# Varying an antibody against a MaoC-like domain-containing protein

The target, a MaoC-like domain-containing protein from Rhodococcus: MAAEIVTIASLRVGDTATRRFVVDASAVDAYADLSDDHNPIHVDAEYAASTPFGRRVAHGMLVAGYVQSALTSLVAPGGVSKSYALELHAPTFVDSVVDATMTCVEADPRTGRAHFDVKITEVDTGTVVISGQAVVAFKKSAPGG

The starting antibody Fv, numbered sequentially along each chain: VH: QVQLQESGPGLVKPSETLSLTCTVSGFPVNNAGNHWVRQAPGKGLEWLGVIRTNGETNYNTPFTSRLTISVDTSKNQFSLKLSSVTAADTAVYYCARHGSGALAHWGQGTLVTVSS VL: EIVLTQSPDFQSVTPKEKVTITCRASQSVSIALHWYQQKPDQSPKLLIKHVSKLVSGIPSRFSGSGSGTDFTLTINSLEAEDAATYYCQQDTIGTSTFGQGTKLEIK

Predicted complex (target, then binder):
């Protein structure tokens, strides 16, 4: 059975989704290859150990990308990301576990836009490593057809 | 290397407050979430709540009006208070702590009996 | 509230056989599902975290699988010391629950 199309009318302020991710070495190595970002702080454990971080650090954009998974769980199929505005507050070390949470804070049927607060939290500590907002666009009904 | 040890009275009278302390060794108490779990005799595990590093608490729904979890960083301890206890609160109480996203570290447990 | 239902509640098993324990969640818990072993008069011991990640020091005969709402703990070639009660646990959305437990005994 095909998934039902999500429309702006199906969203309510307060609708929330959370997705959990393990940011292990294989995820970081795969993202390094995908993005062609092989900064040794991400991919070289010996180098990372010599820095003030002391351990390998995940790419900020890899971790921020997990917002897309949580967003999709609420708005797909039907909604398409229009914008993300995110701030990176703290590093995410390799082998960290994070929860990406999004909450609908506005759904406007006139514009076909829904606004979401997003955050990514490290599970062991509760630290907010990334926060911000996302806007999702839905198809608008044209008058008369 | 992380070690947890529960302490407190083993006997509490009905209607009084059950108070337990968990002493953490090997790591600062405030660098991971700290949990309380209990197990009534012959029964399964029951999660009670957590205090996170930012001081935020989450409690299992039946306990929200009776449960307080707190941290004392100077003693490297966290604590449980459960008010208005009845015989149904008789259980082994465990402190536990997150490691890599799950409850990796557990105390040995302490039996608390609620009896007149 | 997310309810975890384990099956079976109890199983008498023969050494060297494969044992399967299931855990079903009343709603999706993503990958926030963990397995613990508890022997009589002992604290629970974490076996598997996040569905399938085996904890260091746990024998490789233990494995986990599943996703979303349906999860399985498998013990390949059961050994006598594996007689214990097994619990699944979820910790999504700020709170946590345990399954009711599955007790394994050796025939």

All structures and binding outcomes described here were computed, and none was measured.

## Round 1: heavy G33→E

Heavy G33, in CDR-H1, shared a backbone-to-backbone hydrogen bond with target D124. Replacing it with glutamate was predicted to hurt binding badly.

The variant could not be placed reliably on the target. Glutamate probably crowded a close backbone approach while bringing a negative charge near the acidic D124. The starting design remained the running best.

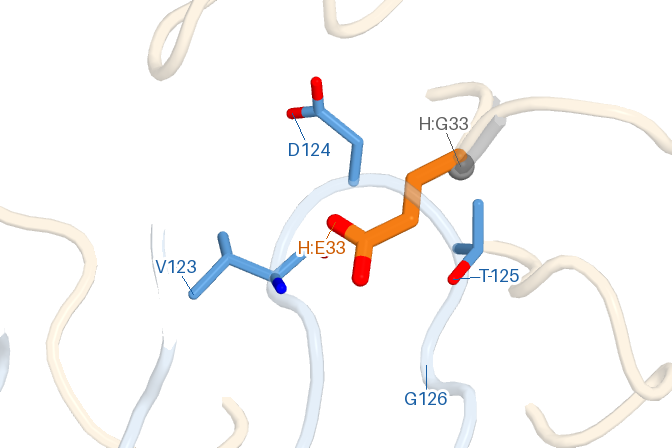
Heavy G33→E laid onto the earlier pose, with the old side chain in gray, the new one in orange and target V123, D124, T125 and G126 in blue. The close-ups each come from a single predicted structure, whose polar contacts are dashed; the text follows the consensus of the predictions, so the two can differ.

## Round 2: light A32→D

Light A32, in CDR-L1, rested against target R20. The sequence containing aspartate here was predicted to bind far more loosely and was dropped.

No dependable bound structure emerged. An acid beside an arginine sounds attractive, but R20 already had a salt bridge with light D91. A second carboxylate may have repelled the first, or been costly to bury where a methyl group had fitted.

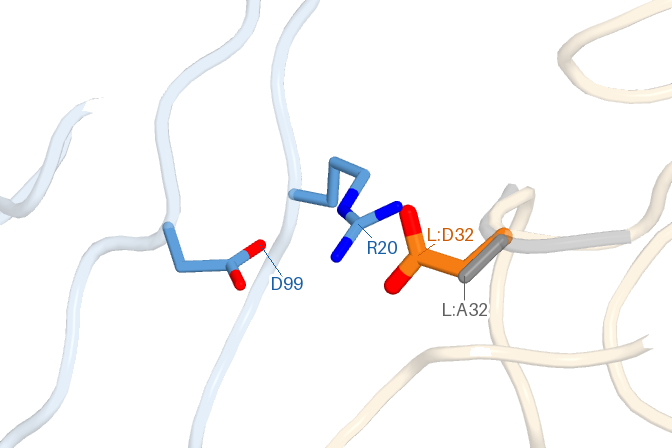
Light A32→D laid onto the earlier pose, beside target R20 and D99.

## Round 3: heavy G101→W

Heavy G101, in CDR-H3, hydrogen-bonded through its backbone to target D124. After the mutation to tryptophan, the modelled antibody held the target much more loosely than the running best did.

Its position on the target became uncertain, possibly because a rigid indole could not fit while the loop stayed close to D124. Glycine was kept.

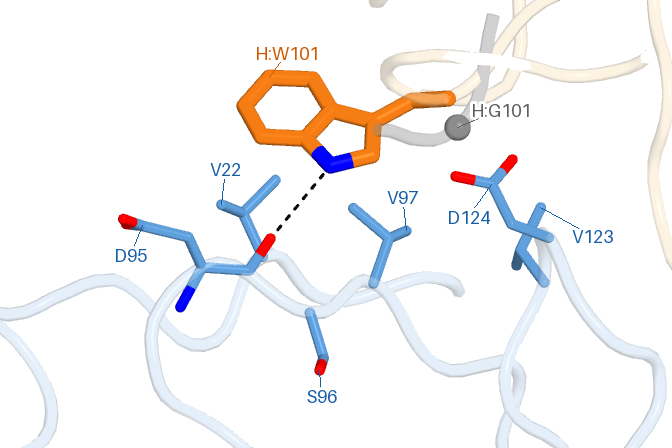
Heavy G101→W with target V22, D95, S96, V97, V123 and D124.

## Round 4: heavy H98→W

Heavy H98, also in CDR-H3, lay against target D124 and formed a hydrogen bond with it. When tryptophan was introduced, the predicted complex was weaker, so histidine stayed.

The variant's placement was too uncertain to read contacts from. The larger ring probably could not reproduce histidine's hydrogen-bonding geometry in the same space.

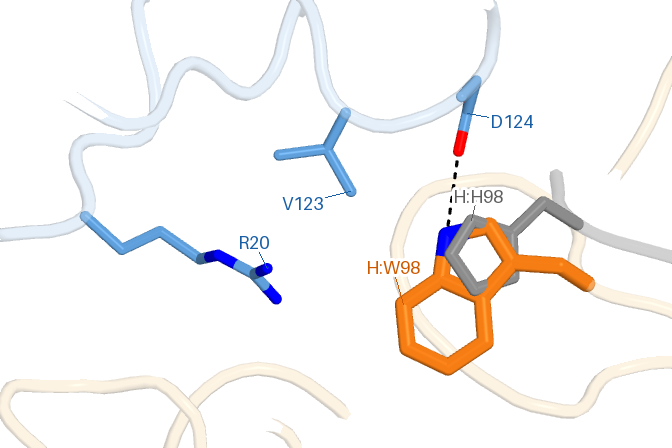
Heavy H98→W with target R20, V123 and D124.

## Round 5: heavy S100→H

Heavy S100 was another CDR-H3 residue whose backbone bonded to target D124. With histidine in its place, binding was expected to stay about level with the running best.

Histidine preserved that bond and added one to the backbone of target D95, for no clear benefit. The useful part of this position therefore seemed to be its main chain. Serine was retained.

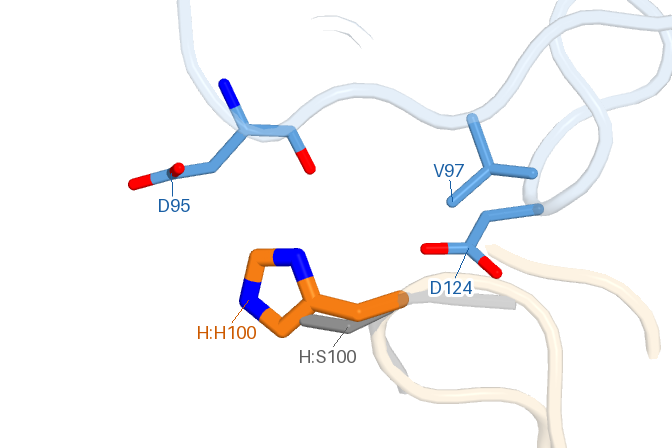
Heavy S100→H with target D95, V97 and D124.

## Round 6: light I93→G

Light I93, in CDR-L3, made no consistent contact with the target. Changing it to glycine was predicted to help binding, and the variant became the running best.

Glycine made no lasting contact either, so the contacts did not explain the gain. Removing a branched side chain may have let the loop settle more comfortably.

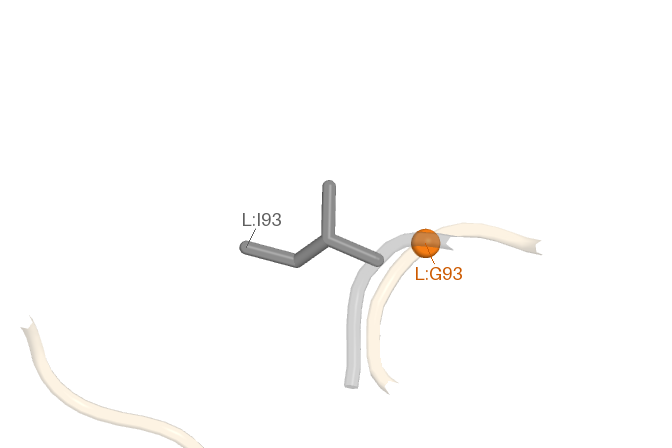
Light I93→G, with no target residue near enough to be drawn.

## Round 7: light S30→R

In the running best, light S30 of CDR-L1 touched target R19 and hydrogen-bonded to the backbone of target R20. The sequence containing arginine here was computed to bind far more loosely and was set aside.

The calculation gave no trustworthy arrangement of the complex. A long, positive side chain probably could not replace serine's short-range bond, and R19 may also have repelled it.

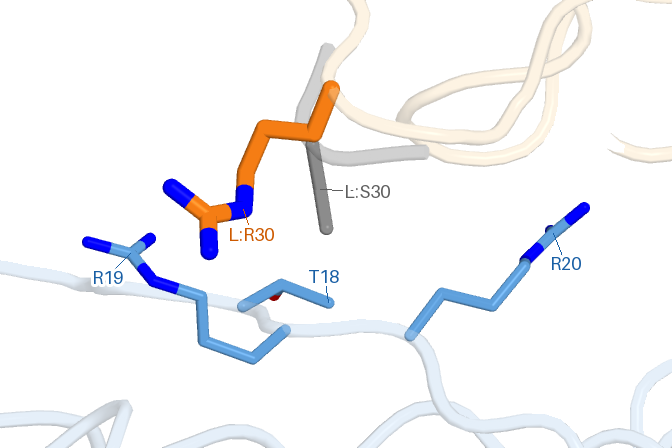
Light S30→R with target T18, R19 and R20.

## Round 8: heavy T53→E

Heavy T53, in CDR-H2, sat against target T125 and bonded to its backbone through both main chain and side chain. After the mutation to glutamate, the antibody's predicted hold was much looser than that of the running best.

No clear binding mode remained. Glutamate lacks threonine's hydroxyl donor, so it probably gave up a hydrogen bond while forcing a charge into a snug contact. Threonine stayed.

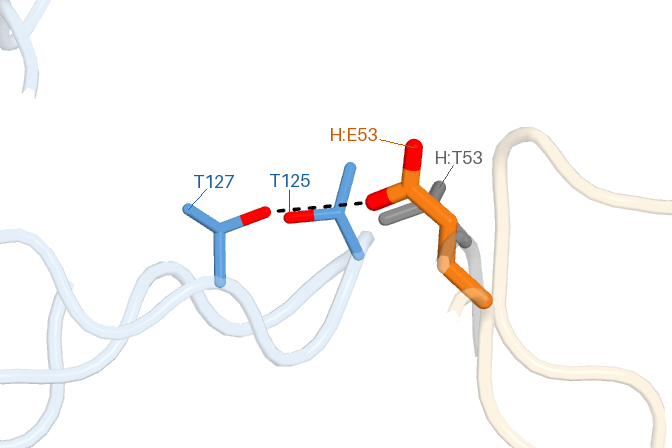
Heavy T53→E with target T125 and T127.

## Round 9: heavy G101→W

Tryptophan again replaced heavy G101, whose backbone bonded to target D124, this time in the design carrying light G93. The modelled complex was far weaker than the running best, and the mutation was discarded.

As before, the antibody had no reliable placement. The light-chain change apparently did nothing to relieve the suspected crowding in CDR-H3.

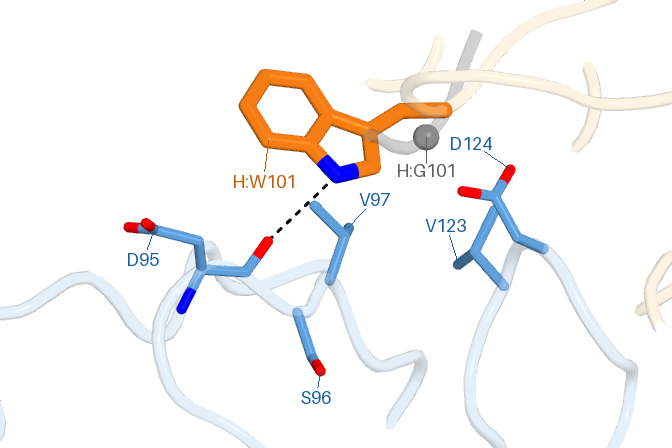
Heavy G101→W with target D95, S96, V97, V123 and D124.

## Round 10: heavy G101→T

The same glycine, with its backbone bond to target D124, was next changed to the more modestly sized threonine. Binding was expected to fall sharply relative to the running best, which stayed unchanged.

This variant also lacked a well-defined complex. Threonine branches right beside the backbone, which suggested that bulk near the main chain, or the loss of glycine's flexibility, was enough to disturb the loop.

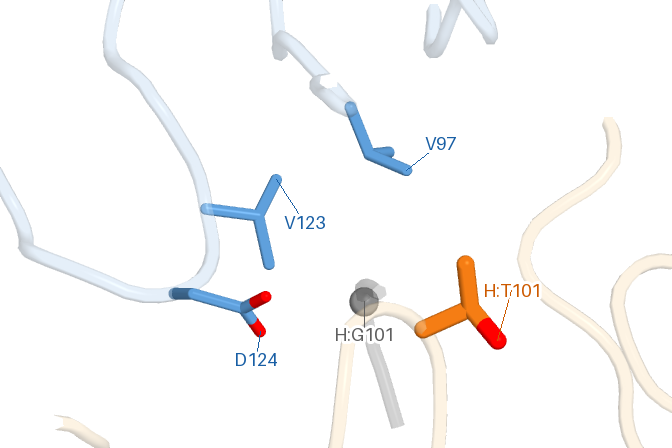
Heavy G101→T with target V97, V123 and D124.

## Round 11: heavy R52→W

Heavy R52, in CDR-H2, leaned on target G126. Swapping it for tryptophan was predicted to help binding greatly, and the mutation joined light G93 in the running best.

Tryptophan covered both T125 and G126 of the target, and elsewhere light T92 came into contact with target T18. A glycine leaves its backbone exposed, so the broad, flat indole probably lay against this loop better than a flexible, charged arginine had.

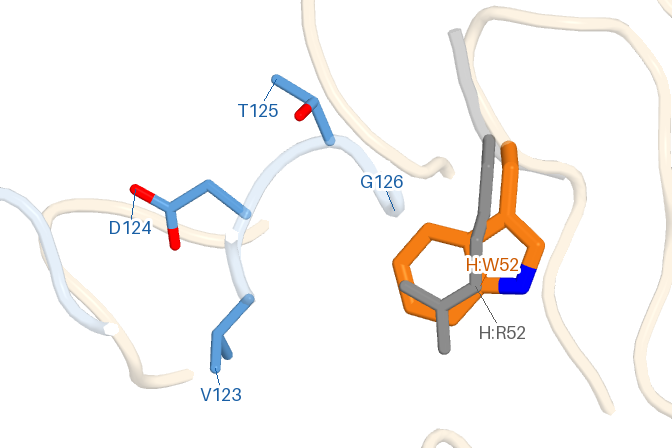
Heavy R52→W with target V123, D124, T125 and G126.

## Round 12: light T92→L

Light T92, in CDR-L3, now touched T18 on a target strand. The sequence containing leucine here was predicted to bind more tightly and became the running best.

Leucine kept the contact with T18, while the backbone of neighbouring light G93 gained a hydrogen bond to target D99. Better nonpolar packing against T18, the new bond, or both could have accounted for the improvement.

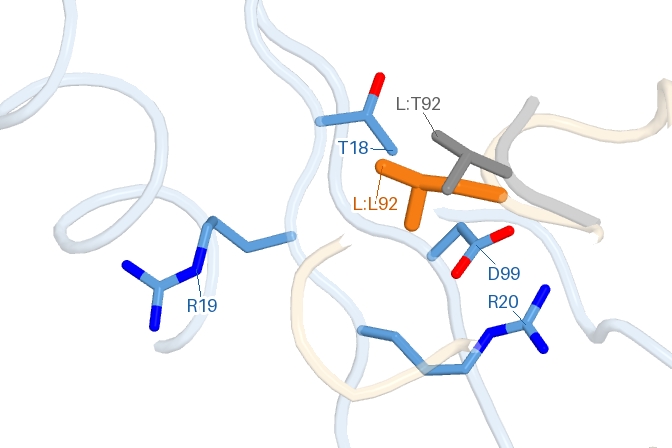
Light T92→L with target T18, R19, R20 and D99.

## Round 13: light G93→A

Light G93 reached target D99 through that backbone bond. After the mutation to alanine, the modelled antibody held on about as tightly as the running best did, and glycine was kept.

Alanine maintained the bond and also touched target T18. Together with round 6, this suggested that the position suited a small residue without strictly requiring glycine.

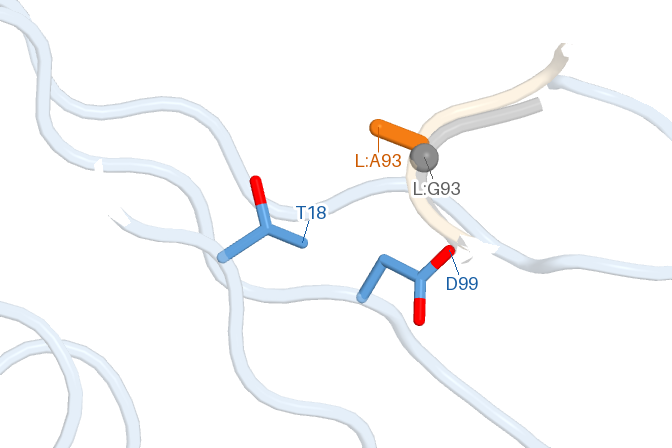
Light G93→A with target T18 and D99.

## Round 14: heavy W52→G

Heavy W52 lay across target T125 and G126. When glycine was introduced, the computed complex was much weaker, so tryptophan stayed.

Glycine only grazed T125, and light H50 lost its packing against target R20. A new hydrogen bond from heavy T53 to target T127 did not compensate. As in round 11, the likely lesson was that broad coverage of this target loop mattered.

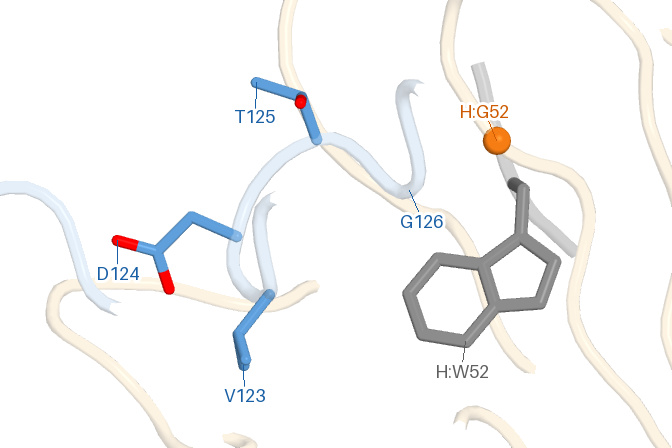
Heavy W52→G with target V123, D124, T125 and G126.

## Round 15: heavy G99→F

Heavy G99, in CDR-H3, made only glancing contact with target D124. With phenylalanine there, binding was expected to remain roughly level with the running best.

Phenylalanine likewise just brushed D124, so its ring probably pointed away from the interface. Glycines in the same loop could thus differ widely in their tolerance of bulk. The mutation was not carried forward.

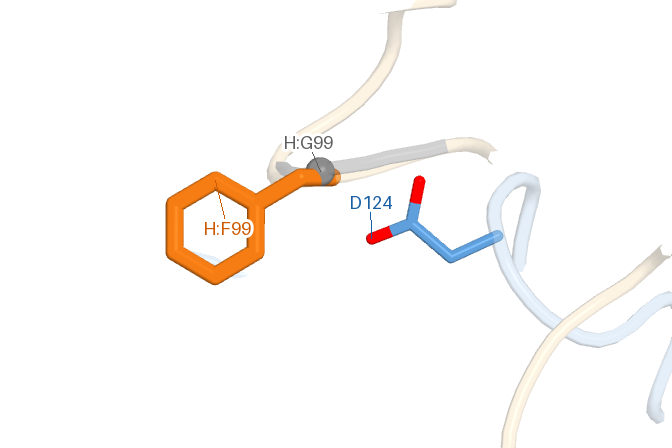
Heavy G99→F with target D124.

## Round 16: light L92→W

Light L92 rested against target T18. Enlarging it to tryptophan was predicted to hurt binding severely, and leucine was retained.

Tryptophan reached both T18 and R19 of the target, but light S30 lost its contact with R19 and its bond to the R20 backbone. The bond from light G93 to target D99 also disappeared. The ring seemed to make room for itself by displacing useful neighbours.

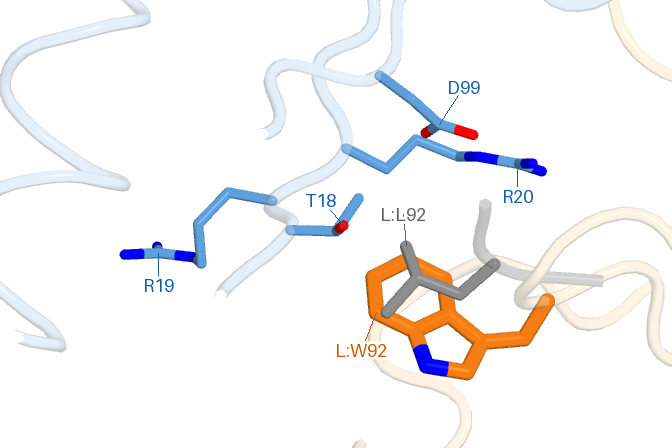
Light L92→W with target T18, R19, R20 and D99.

## Round 17: heavy G101→R

Heavy G101, still bonded through its backbone to target D124, was changed to arginine. Afterwards the antibody was predicted to hold the target more loosely than the running best did, so glycine stayed.

Arginine kept that bond, touched target D95, V97 and V123, and hydrogen-bonded to the D95 backbone. However, heavy S100 lost its own bond to D124. Being flexible and unbranched near its base, arginine may have found a way out that tryptophan and threonine could not, while still distorting the loop.

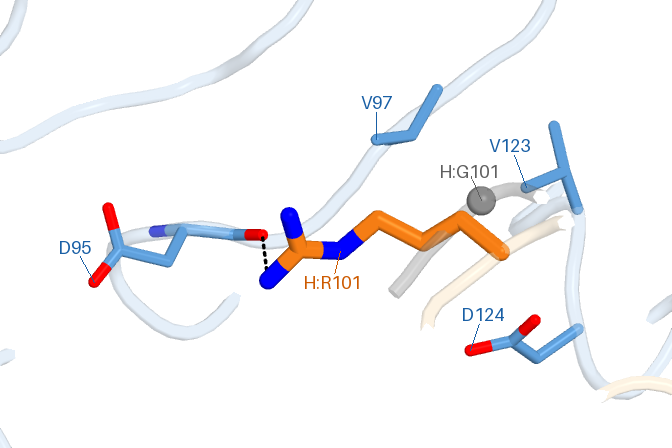
Heavy G101→R with target D95, V97, V123 and D124.

## The final design: heavy R52→W + light T92→L + light I93→G

The best design overall was the one from round 12. It was predicted to bind far better than the start, and its interface was modelled with confidence.

Its sequence: VH: QVQLQESGPGLVKPSETLSLTCTVSGFPVNNAGNHWVRQAPGKGLEWLGVIWTNGETNYNTPFTSRLTISVDTSKNQFSLKLSSVTAADTAVYYCARHGSGALAHWGQGTLVTVSS VL: EIVLTQSPDFQSVTPKEKVTITCRASQSVSIALHWYQQKPDQSPKLLIKHVSKLVSGIPSRFSGSGSGTDFTLTINSLEAEDAATYYCQQDLGGTSTFGQGTKLEIK

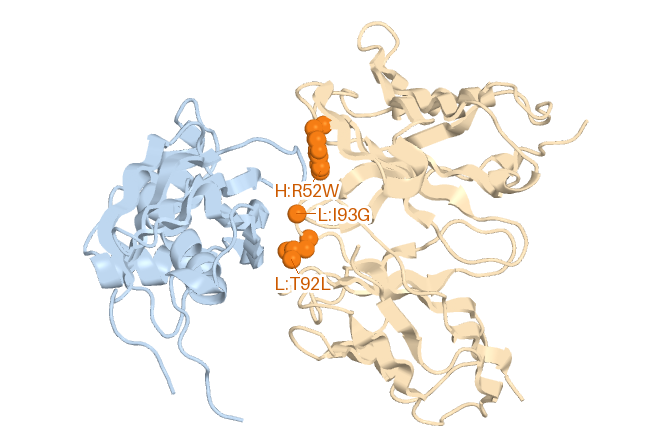
The whole final complex, with the target in pale blue, the antibody in pale orange and the side chains that differ from the start as orange spheres.

## What this target wants from a binder

The predictions favored a close, backbone-rich fit between the heavy chain and the target loop from V123 to G126. Target D124 was its centre, bonded by the side chain of heavy H98 and the backbones of heavy G33, S100 and G101. Among the residues tried, the heavy chain did best with glycine at 33 and 101, histidine at 98, threonine at 53 for its bonds to T125, and a broad aromatic ring at 52 over T125 and G126. Heavy positions 99 and 100 each accepted a larger residue without benefit.

On the target's strands, the predictions favored small residues at light 30 and 32 beside R20, which light I31, H50 and the salt-bridging D91 also engaged. Light 92 did best with a medium-sized hydrophobic side chain against target T18, and light 93 with a small residue whose backbone could reach target D99.

The changes to avoid were acids at heavy 33, heavy 53 and light 32, arginine at light 30, tryptophan at heavy 98 or light 92, and added bulk at heavy 101. Extra contacts did not improve predicted binding when they came at the expense of a neighbour's hydrogen bonds.